# Designing a minibinder against an Abi-like protein from Xanthomonadaceae

Target sequence: MMLCEAMYPVLHMLEVVMRNSIHNAFSQHFGATDWYEQTWLNANHAAMVLDAKAKLSKRNKPHDPDRVVAELGFGFWCGMFHFAYENGRRTAWPALLGSVLPGVPKSWRTRAKVQRRVESARALRNRVFHHEPITFHQDLRERHRHLVEVLGWFSTEARQHIEQICRFNHVHDDNLSLRSPADA

Starting binder, 64 residues: MTKETIKKLNLTEKEKEVAIELLELFKKKGLKSPRSQSKLFLAIVVYANTGDKEKAKKLIEEAR

The two are predicted to dock like this:
Amino acid sequence: MMLCEAMYPVLHMLEVVMRNSIHNAFSQHFGATDWYEQTWLNANHAAMVLDAKAKLSKRNKPHDPDRVVAELGFGFWCGMFHFAYENGRRTAWPALLGSVLPGVPKSWRTRAKVQRRVESARALRNRVFHHEPITFHQDLRERHRHLVEVLGWFSTEARQHIEQICRFNHVHDDNLSLRSPADA
Amino acid sequence: MTKETIKKLNLTEKEKEVAIELLELFKKKGLKSPRSQSKLFLAIVVYANTGDKEKAKKLIEEAR
């Protein structure tokens, strides 16, 4: 598997586990599966929720929490680590860091440090899903390693499986090209 | 990839149901190579991320 193609399963899995980890932890903490309806969301994130609901309405779908959560993009979930959600009356952080990221080492267990790594993953996702193939792999190997590490912060099982996949495909990483995926 | 692995992944119950369906479809092809395992995993996470079961099935159809 080419190194750029090795990014796809890691990036997809990171998005899935981050969404589910945040949604599960926030649902329990705030006592509601529709926690995103609360007025404590900042205006940018509240607008993303309205946009998700508008897309569901356009397709004649109900606005149940499962559908709304599935409609919210990676940017929304990365945005949940914003400092607006730390140290206030209705805050997720730091209280939920352990439940959202059960695999994060103590040296990285602050909202700000997690946000930095999550935003780096978001930037890489945008490049991989929207850009032409990258033929020089040295920077990509380091970025892939950081993604797998962050994935392990959310899910040890997902990291272990990805590492097995990467081990099997490593011998084919002499030169990489990547077709740009359609916009998400 | 096994049903036990799928159950341990941080997927919703709906995503686990579809992942098991994709695993069974994959098993019917009789593929055993490590490369084909990568395609199964990709199909599972693509469904979980997009909700597009047909796209996930195409990834399995392409598995070699």

Nothing here is measured in a lab: the structures are computed, and each effect is judged from the predicted interface.

## Helix 3 and the loop after helix 1

Does replacing N with F at binder position 49 help or hurt binding, compared with the reference (the best design so far, here the starting one)?

Prediction: It hurts badly. N49, on helix 3, hydrogen-bonds to target H12 and E15 and rests against V16. Phenylalanine still touches H12 and E15 but loses the hydrogen bonds and V16. The binder shifts, breaking contacts with target Y8, P9 and N169, which suggests the ring is too bulky here.

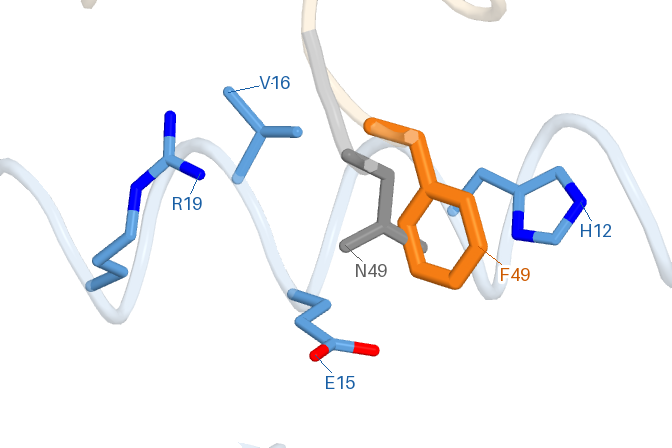
N to F at position 49 near target H12, E15, V16 and R19, with the old side chain gray, the new one orange and target residues blue. Only one of the repeated predictions is pictured each time, with dashes for its possible hydrogen bonds; the text follows the consensus of the predictions, so the two can differ.

If the reference acquires L to V at position 9, which way does binding move?

Prediction: Sharply downward. L9, in the binder's loop, nestles against target M13 and A158. With valine, no reliable bound arrangement emerges. The shorter side chain may be unable to reach that nonpolar patch.

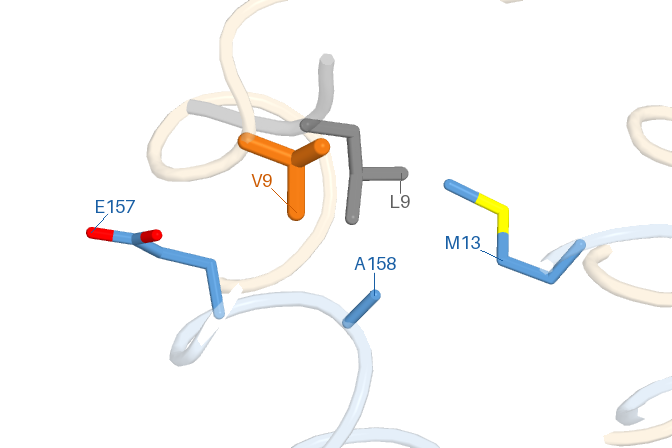
L to V at position 9, overlaid on the reference pose, near target M13, E157 and A158.

Is L to A at position 9 expected to increase affinity?

Prediction: No, a large decrease is expected. The complex again becomes uncertain. Alanine removes most of the side chain that meets target M13 and A158, so leucine's nonpolar bulk probably matters.

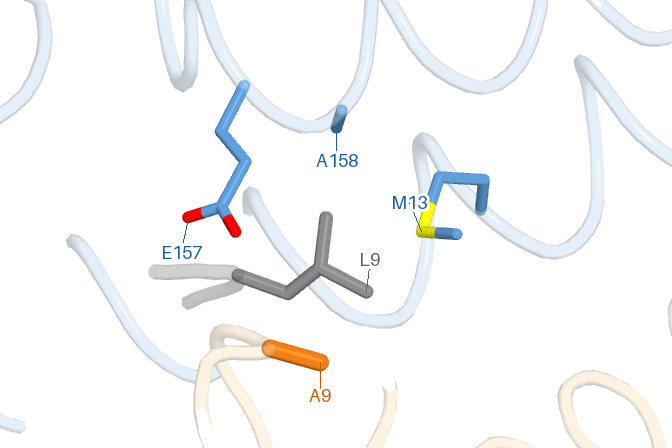
L to A at position 9, near target M13, E157 and A158.

Is the variant with F to V at position 41 worth pursuing?

Prediction: No, it binds worse. F41 projects from helix 3 into a largely nonpolar pocket formed by target P9, M13, H161, I162 and I165. Valine reaches only I165, presumably leaving the pocket underfilled. A new salt bridge from binder R35 to target D173 does not make up the difference.

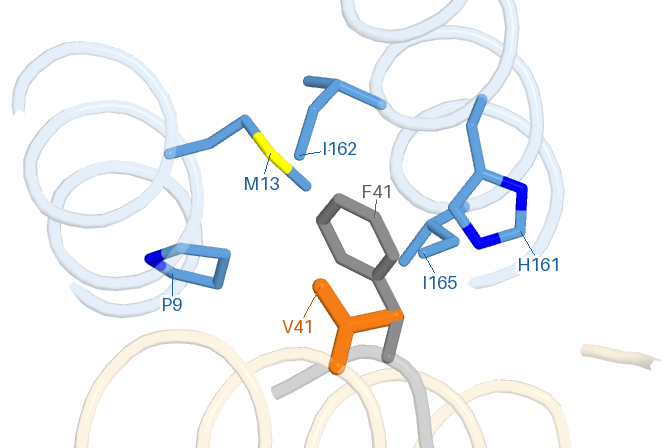
F to V at position 41, among target P9, M13, H161, I162 and I165.

## The loop and helix 2

Where does the variant with N to E at position 10 stand relative to the reference?

Prediction: Behind it. The binder's loop residue N10 hydrogen-bonds to target S21 and the backbone of V17. Glutamate trades those bonds for one to S155, while still touching V17 and keeping the backbone bond to N20. A likely reason is that asparagine can donate a hydrogen bond to a backbone carbonyl, which charged glutamate cannot.

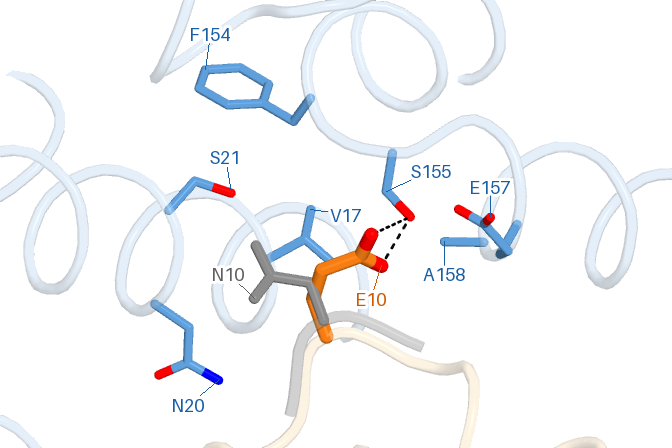
N to E at position 10, with nearby target residues including V17, N20, S21 and S155.

Quick check on L to V at position 11: gain, loss or wash?

Prediction: A large loss. L11, in the same loop, only grazes target M13, V16 and N20. Valine sits more firmly against V16, but binder L9 loses contact with target A158. These modest changes hardly explain the drop; a branch next to the backbone may distort the loop.

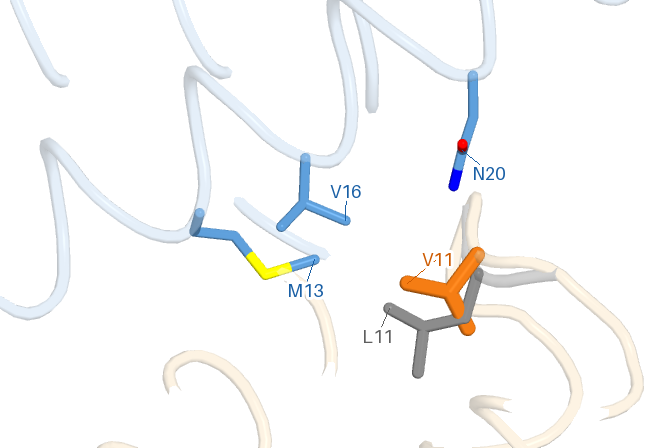
L to V at position 11, near target M13, V16 and N20.

Does E to L at position 15 help or hurt binding?

Prediction: It hurts greatly. The binder's E15, on helix 2, forms a salt bridge with target R19 and a hydrogen bond with N20. Leucine's side chain can make neither, which plausibly explains why this variant has no dependable placement on the target.

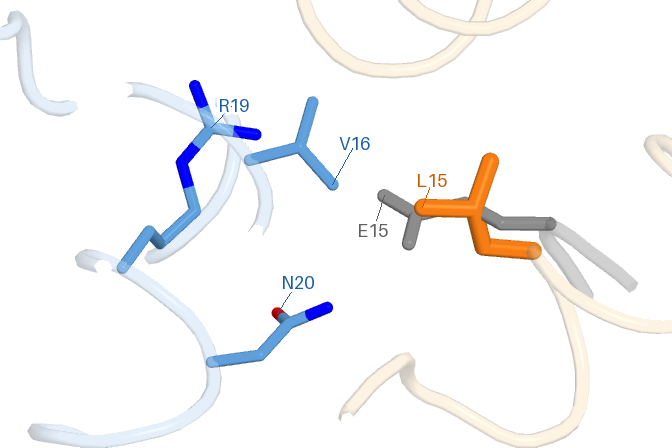
E to L at position 15, near target V16, R19 and N20.

## Along helix 3

If the reference acquires N to A at position 49, which way does binding move?

Prediction: Strongly upward. Alanine gives up the hydrogen bonds to target H12 and E15 and lies against H12 alone. Binder L42 also loses target Y8, and binder V46 loses H12. The contacts do not account for the gain. Perhaps asparagine's bonds fail to repay the cost of burying a polar group, and alanine also suits a helix better. This variant becomes the reference.

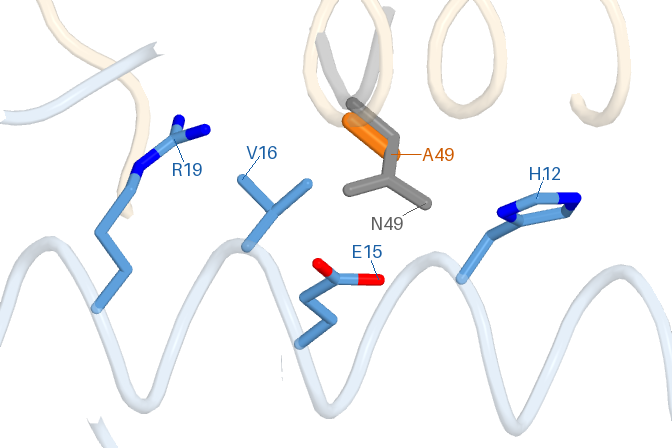
N to A at position 49, near target H12, E15, V16 and R19.

Is S to P at position 38 expected to increase affinity?

Prediction: No, a decrease is expected. Binder S38 hydrogen-bonds to target N169. Proline touches I165 instead, and binder R35 picks up target F168. Beyond the missing bond, proline lacks a backbone NH and may strain helix 3.

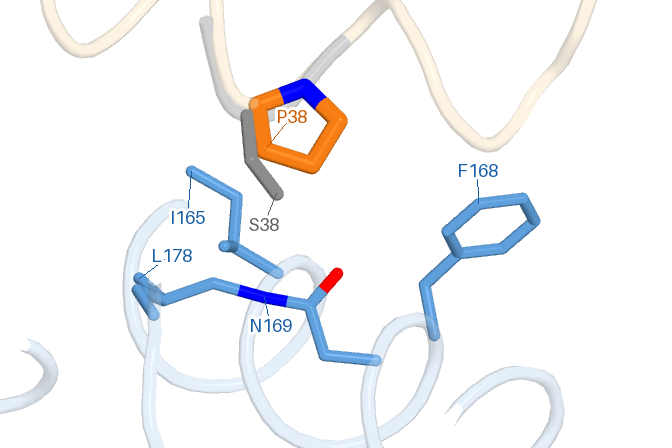
S to P at position 38, near target I165, F168, N169 and L178.

Is the variant with V to A at position 45 worth pursuing?

Prediction: Yes, it binds better. Both side chains lie against target H12 and M13, but the surrounding contacts rearrange. Binder P34 gains target N169, Q37 gains I165, and L42 regains Y8. Meanwhile binder L9 loses target M13, F41 loses I165, and S38 loses its bond to N169, so that bond appears dispensable. The smaller residue may let helix 3 settle more comfortably. A45 joins A49 in the reference.

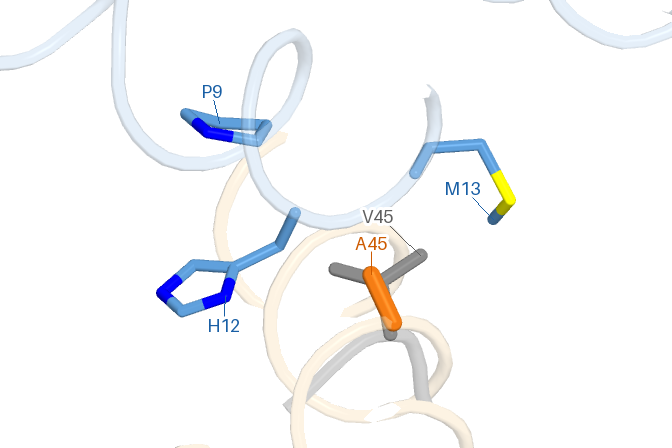
V to A at position 45, near target P9, H12 and M13.

Where does the variant with A to I at position 49 stand relative to the reference?

Prediction: Ahead of it. In the current reference, A49 only skims the target. Isoleucine makes firm contact with target H12, E15 and V16, although binder V46 slips off H12. It seems to fill the space without asparagine's polarity or phenylalanine's broad ring. The reference now carries A45 and I49.

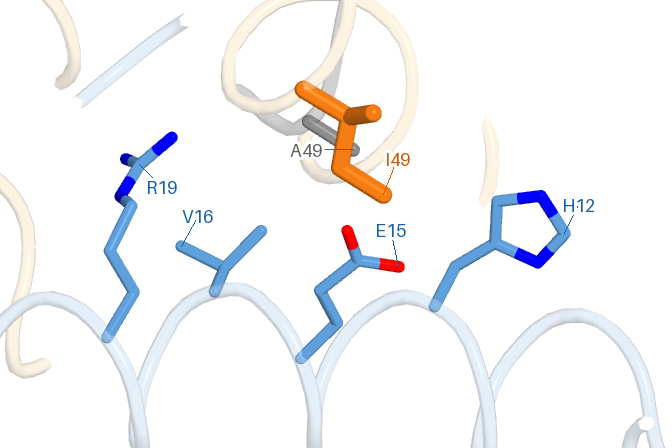
A to I at position 49, near target H12, E15, V16 and R19.

Quick check on F to D at position 41: gain, loss or wash?

Prediction: A heavy loss. Binder F41 now contacts target P9, M13, A158, H161 and I162. With aspartate, no convincing complex forms in the model. Burying a short, charged side chain in this nonpolar pocket is likely to be costly.

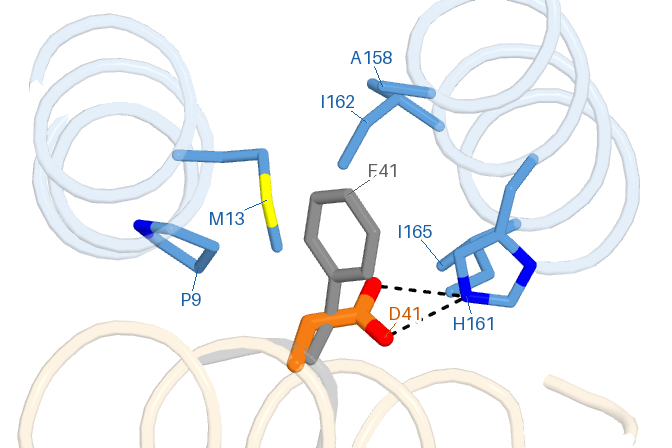
F to D at position 41, among target P9, M13, A158, H161, I162 and I165.

Does I to L at position 49 help or hurt binding?

Prediction: Neither. Leucine meets the same target residues, H12, E15 and V16. The site appears to accept a medium aliphatic side chain with either branching pattern. The reference keeps I49.

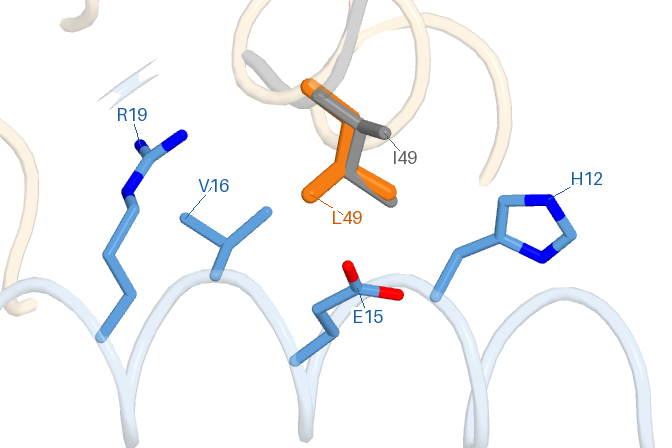
I to L at position 49, near target H12, E15, V16 and R19.

## Across the loop and helices 2 and 3

If the reference acquires L to K at position 9, which way does binding move?

Prediction: Steeply downward. Binder L9 now rests on target E157 and A158. Lysine could in principle pair with E157, yet the variant finds no reliable pose. Together with valine and alanine, this suggests the position needs leucine's shape as well as its nonpolar character.

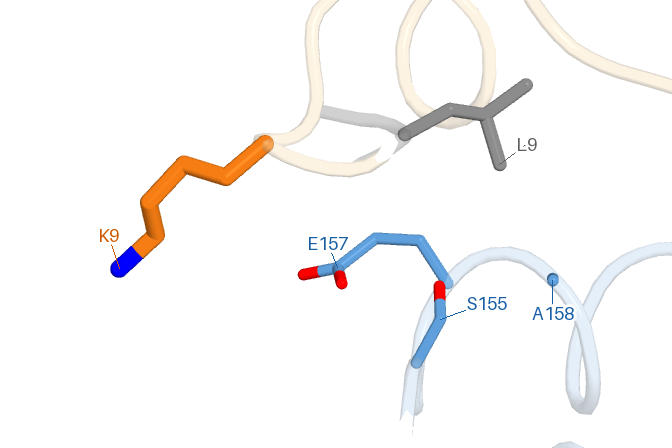
L to K at position 9, overlaid on the reference pose, near target S155, E157 and A158.

Is F to Y at position 41 expected to increase affinity?

Prediction: No, a large decrease is expected. Tyrosine keeps the contacts with target P9, M13, H161 and I162, and it hydrogen-bonds to the backbone of A158. The added bond evidently is not enough: the hydroxyl may crowd the pocket or be costly to strip of water.

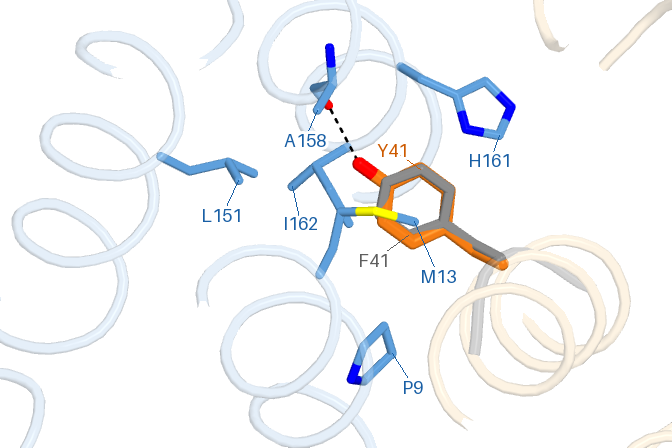
F to Y at position 41, among target P9, M13, L151, A158, H161 and I162.

Is the variant with E to F at position 15 worth pursuing?

Prediction: No, it binds far worse. Phenylalanine cannot reproduce the salt bridge to target R19 or the hydrogen bond to N20, and the binder's placement becomes uncertain. As with leucine, nonpolar bulk seems a poor substitute for the carboxylate.

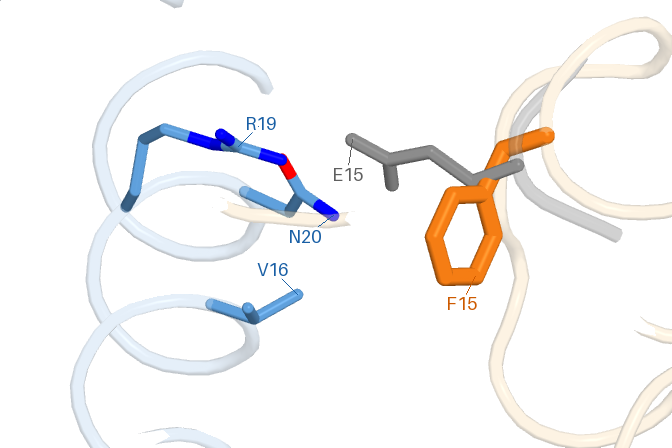
E to F at position 15, overlaid on the reference pose, near target V16, R19 and N20.

Where does the variant with L to I at position 11 stand relative to the reference?

Prediction: Far behind it. Both residues merely brush target V16 and N20, so the contacts offer no explanation. Isoleucine, like valine, branches next to the backbone, hinting that L11 matters for the binder's own loop shape or core.

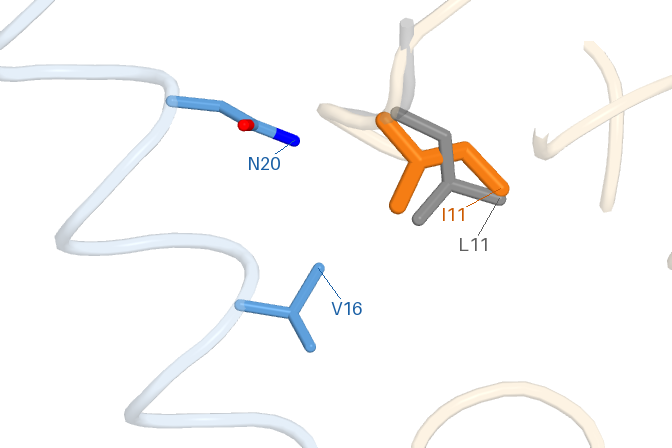
L to I at position 11, near target V16 and N20.

Quick check on L to N at position 9: gain, loss or wash?

Prediction: A large loss. Leucine's contacts with target E157 and A158 give way to an uncertain complex. Asparagine is similar in outline but polar, so shape alone is apparently insufficient.

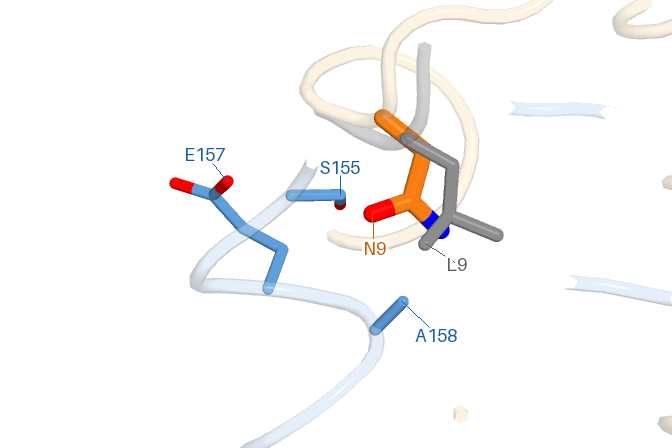
L to N at position 9, overlaid on the reference pose, near target S155, E157 and A158.

## The binder and its target surface

The best design differs from the start by V to A at position 45 and N to I at position 49. It is predicted to bind far better, with a confidently modelled interface.

Final sequence: MTKETIKKLNLTEKEKEVAIELLELFKKKGLKSPRSQSKLFLAIAVYAITGDKEKAKKLIEEAR

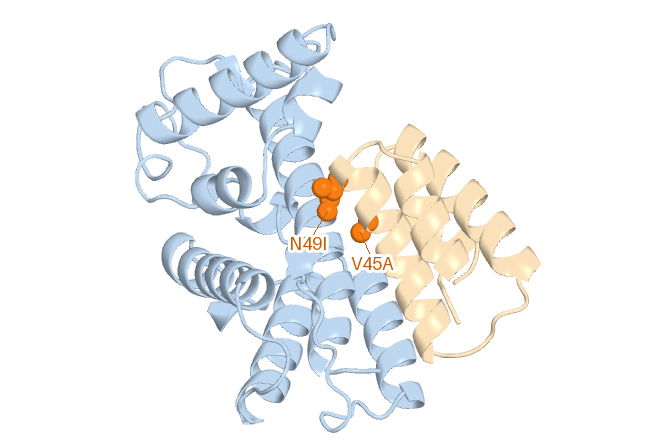
The whole final complex, with the target pale blue, the binder pale orange and the side chains that differ from the start as orange spheres.

What does this target want from a binder?

On helix 3, the predictions favor phenylalanine at position 41, filling the pocket of target P9, M13, A158, H161 and I162. Smaller, charged and hydroxyl-bearing replacements all fare worse. Position 45 favors a small alanine against target H12 and M13. Position 49 favors isoleucine or leucine against target H12, E15 and V16, with alanine ahead of asparagine and phenylalanine best avoided. Proline is disfavored at position 38.

In the loop and helix 2, the predictions favor the starting chemistry: leucine at position 9 beside target A158, asparagine at 10 bonding to target S21, and glutamate at 15 pairing with target R19 and N20. Position 11 favors leucine over valine or isoleucine, despite its light contact with the target. Overall, the modelled interface rewards closely fitted nonpolar side chains alongside a few well-placed polar ones, and an extra hydrogen bond is no guarantee of better predicted binding.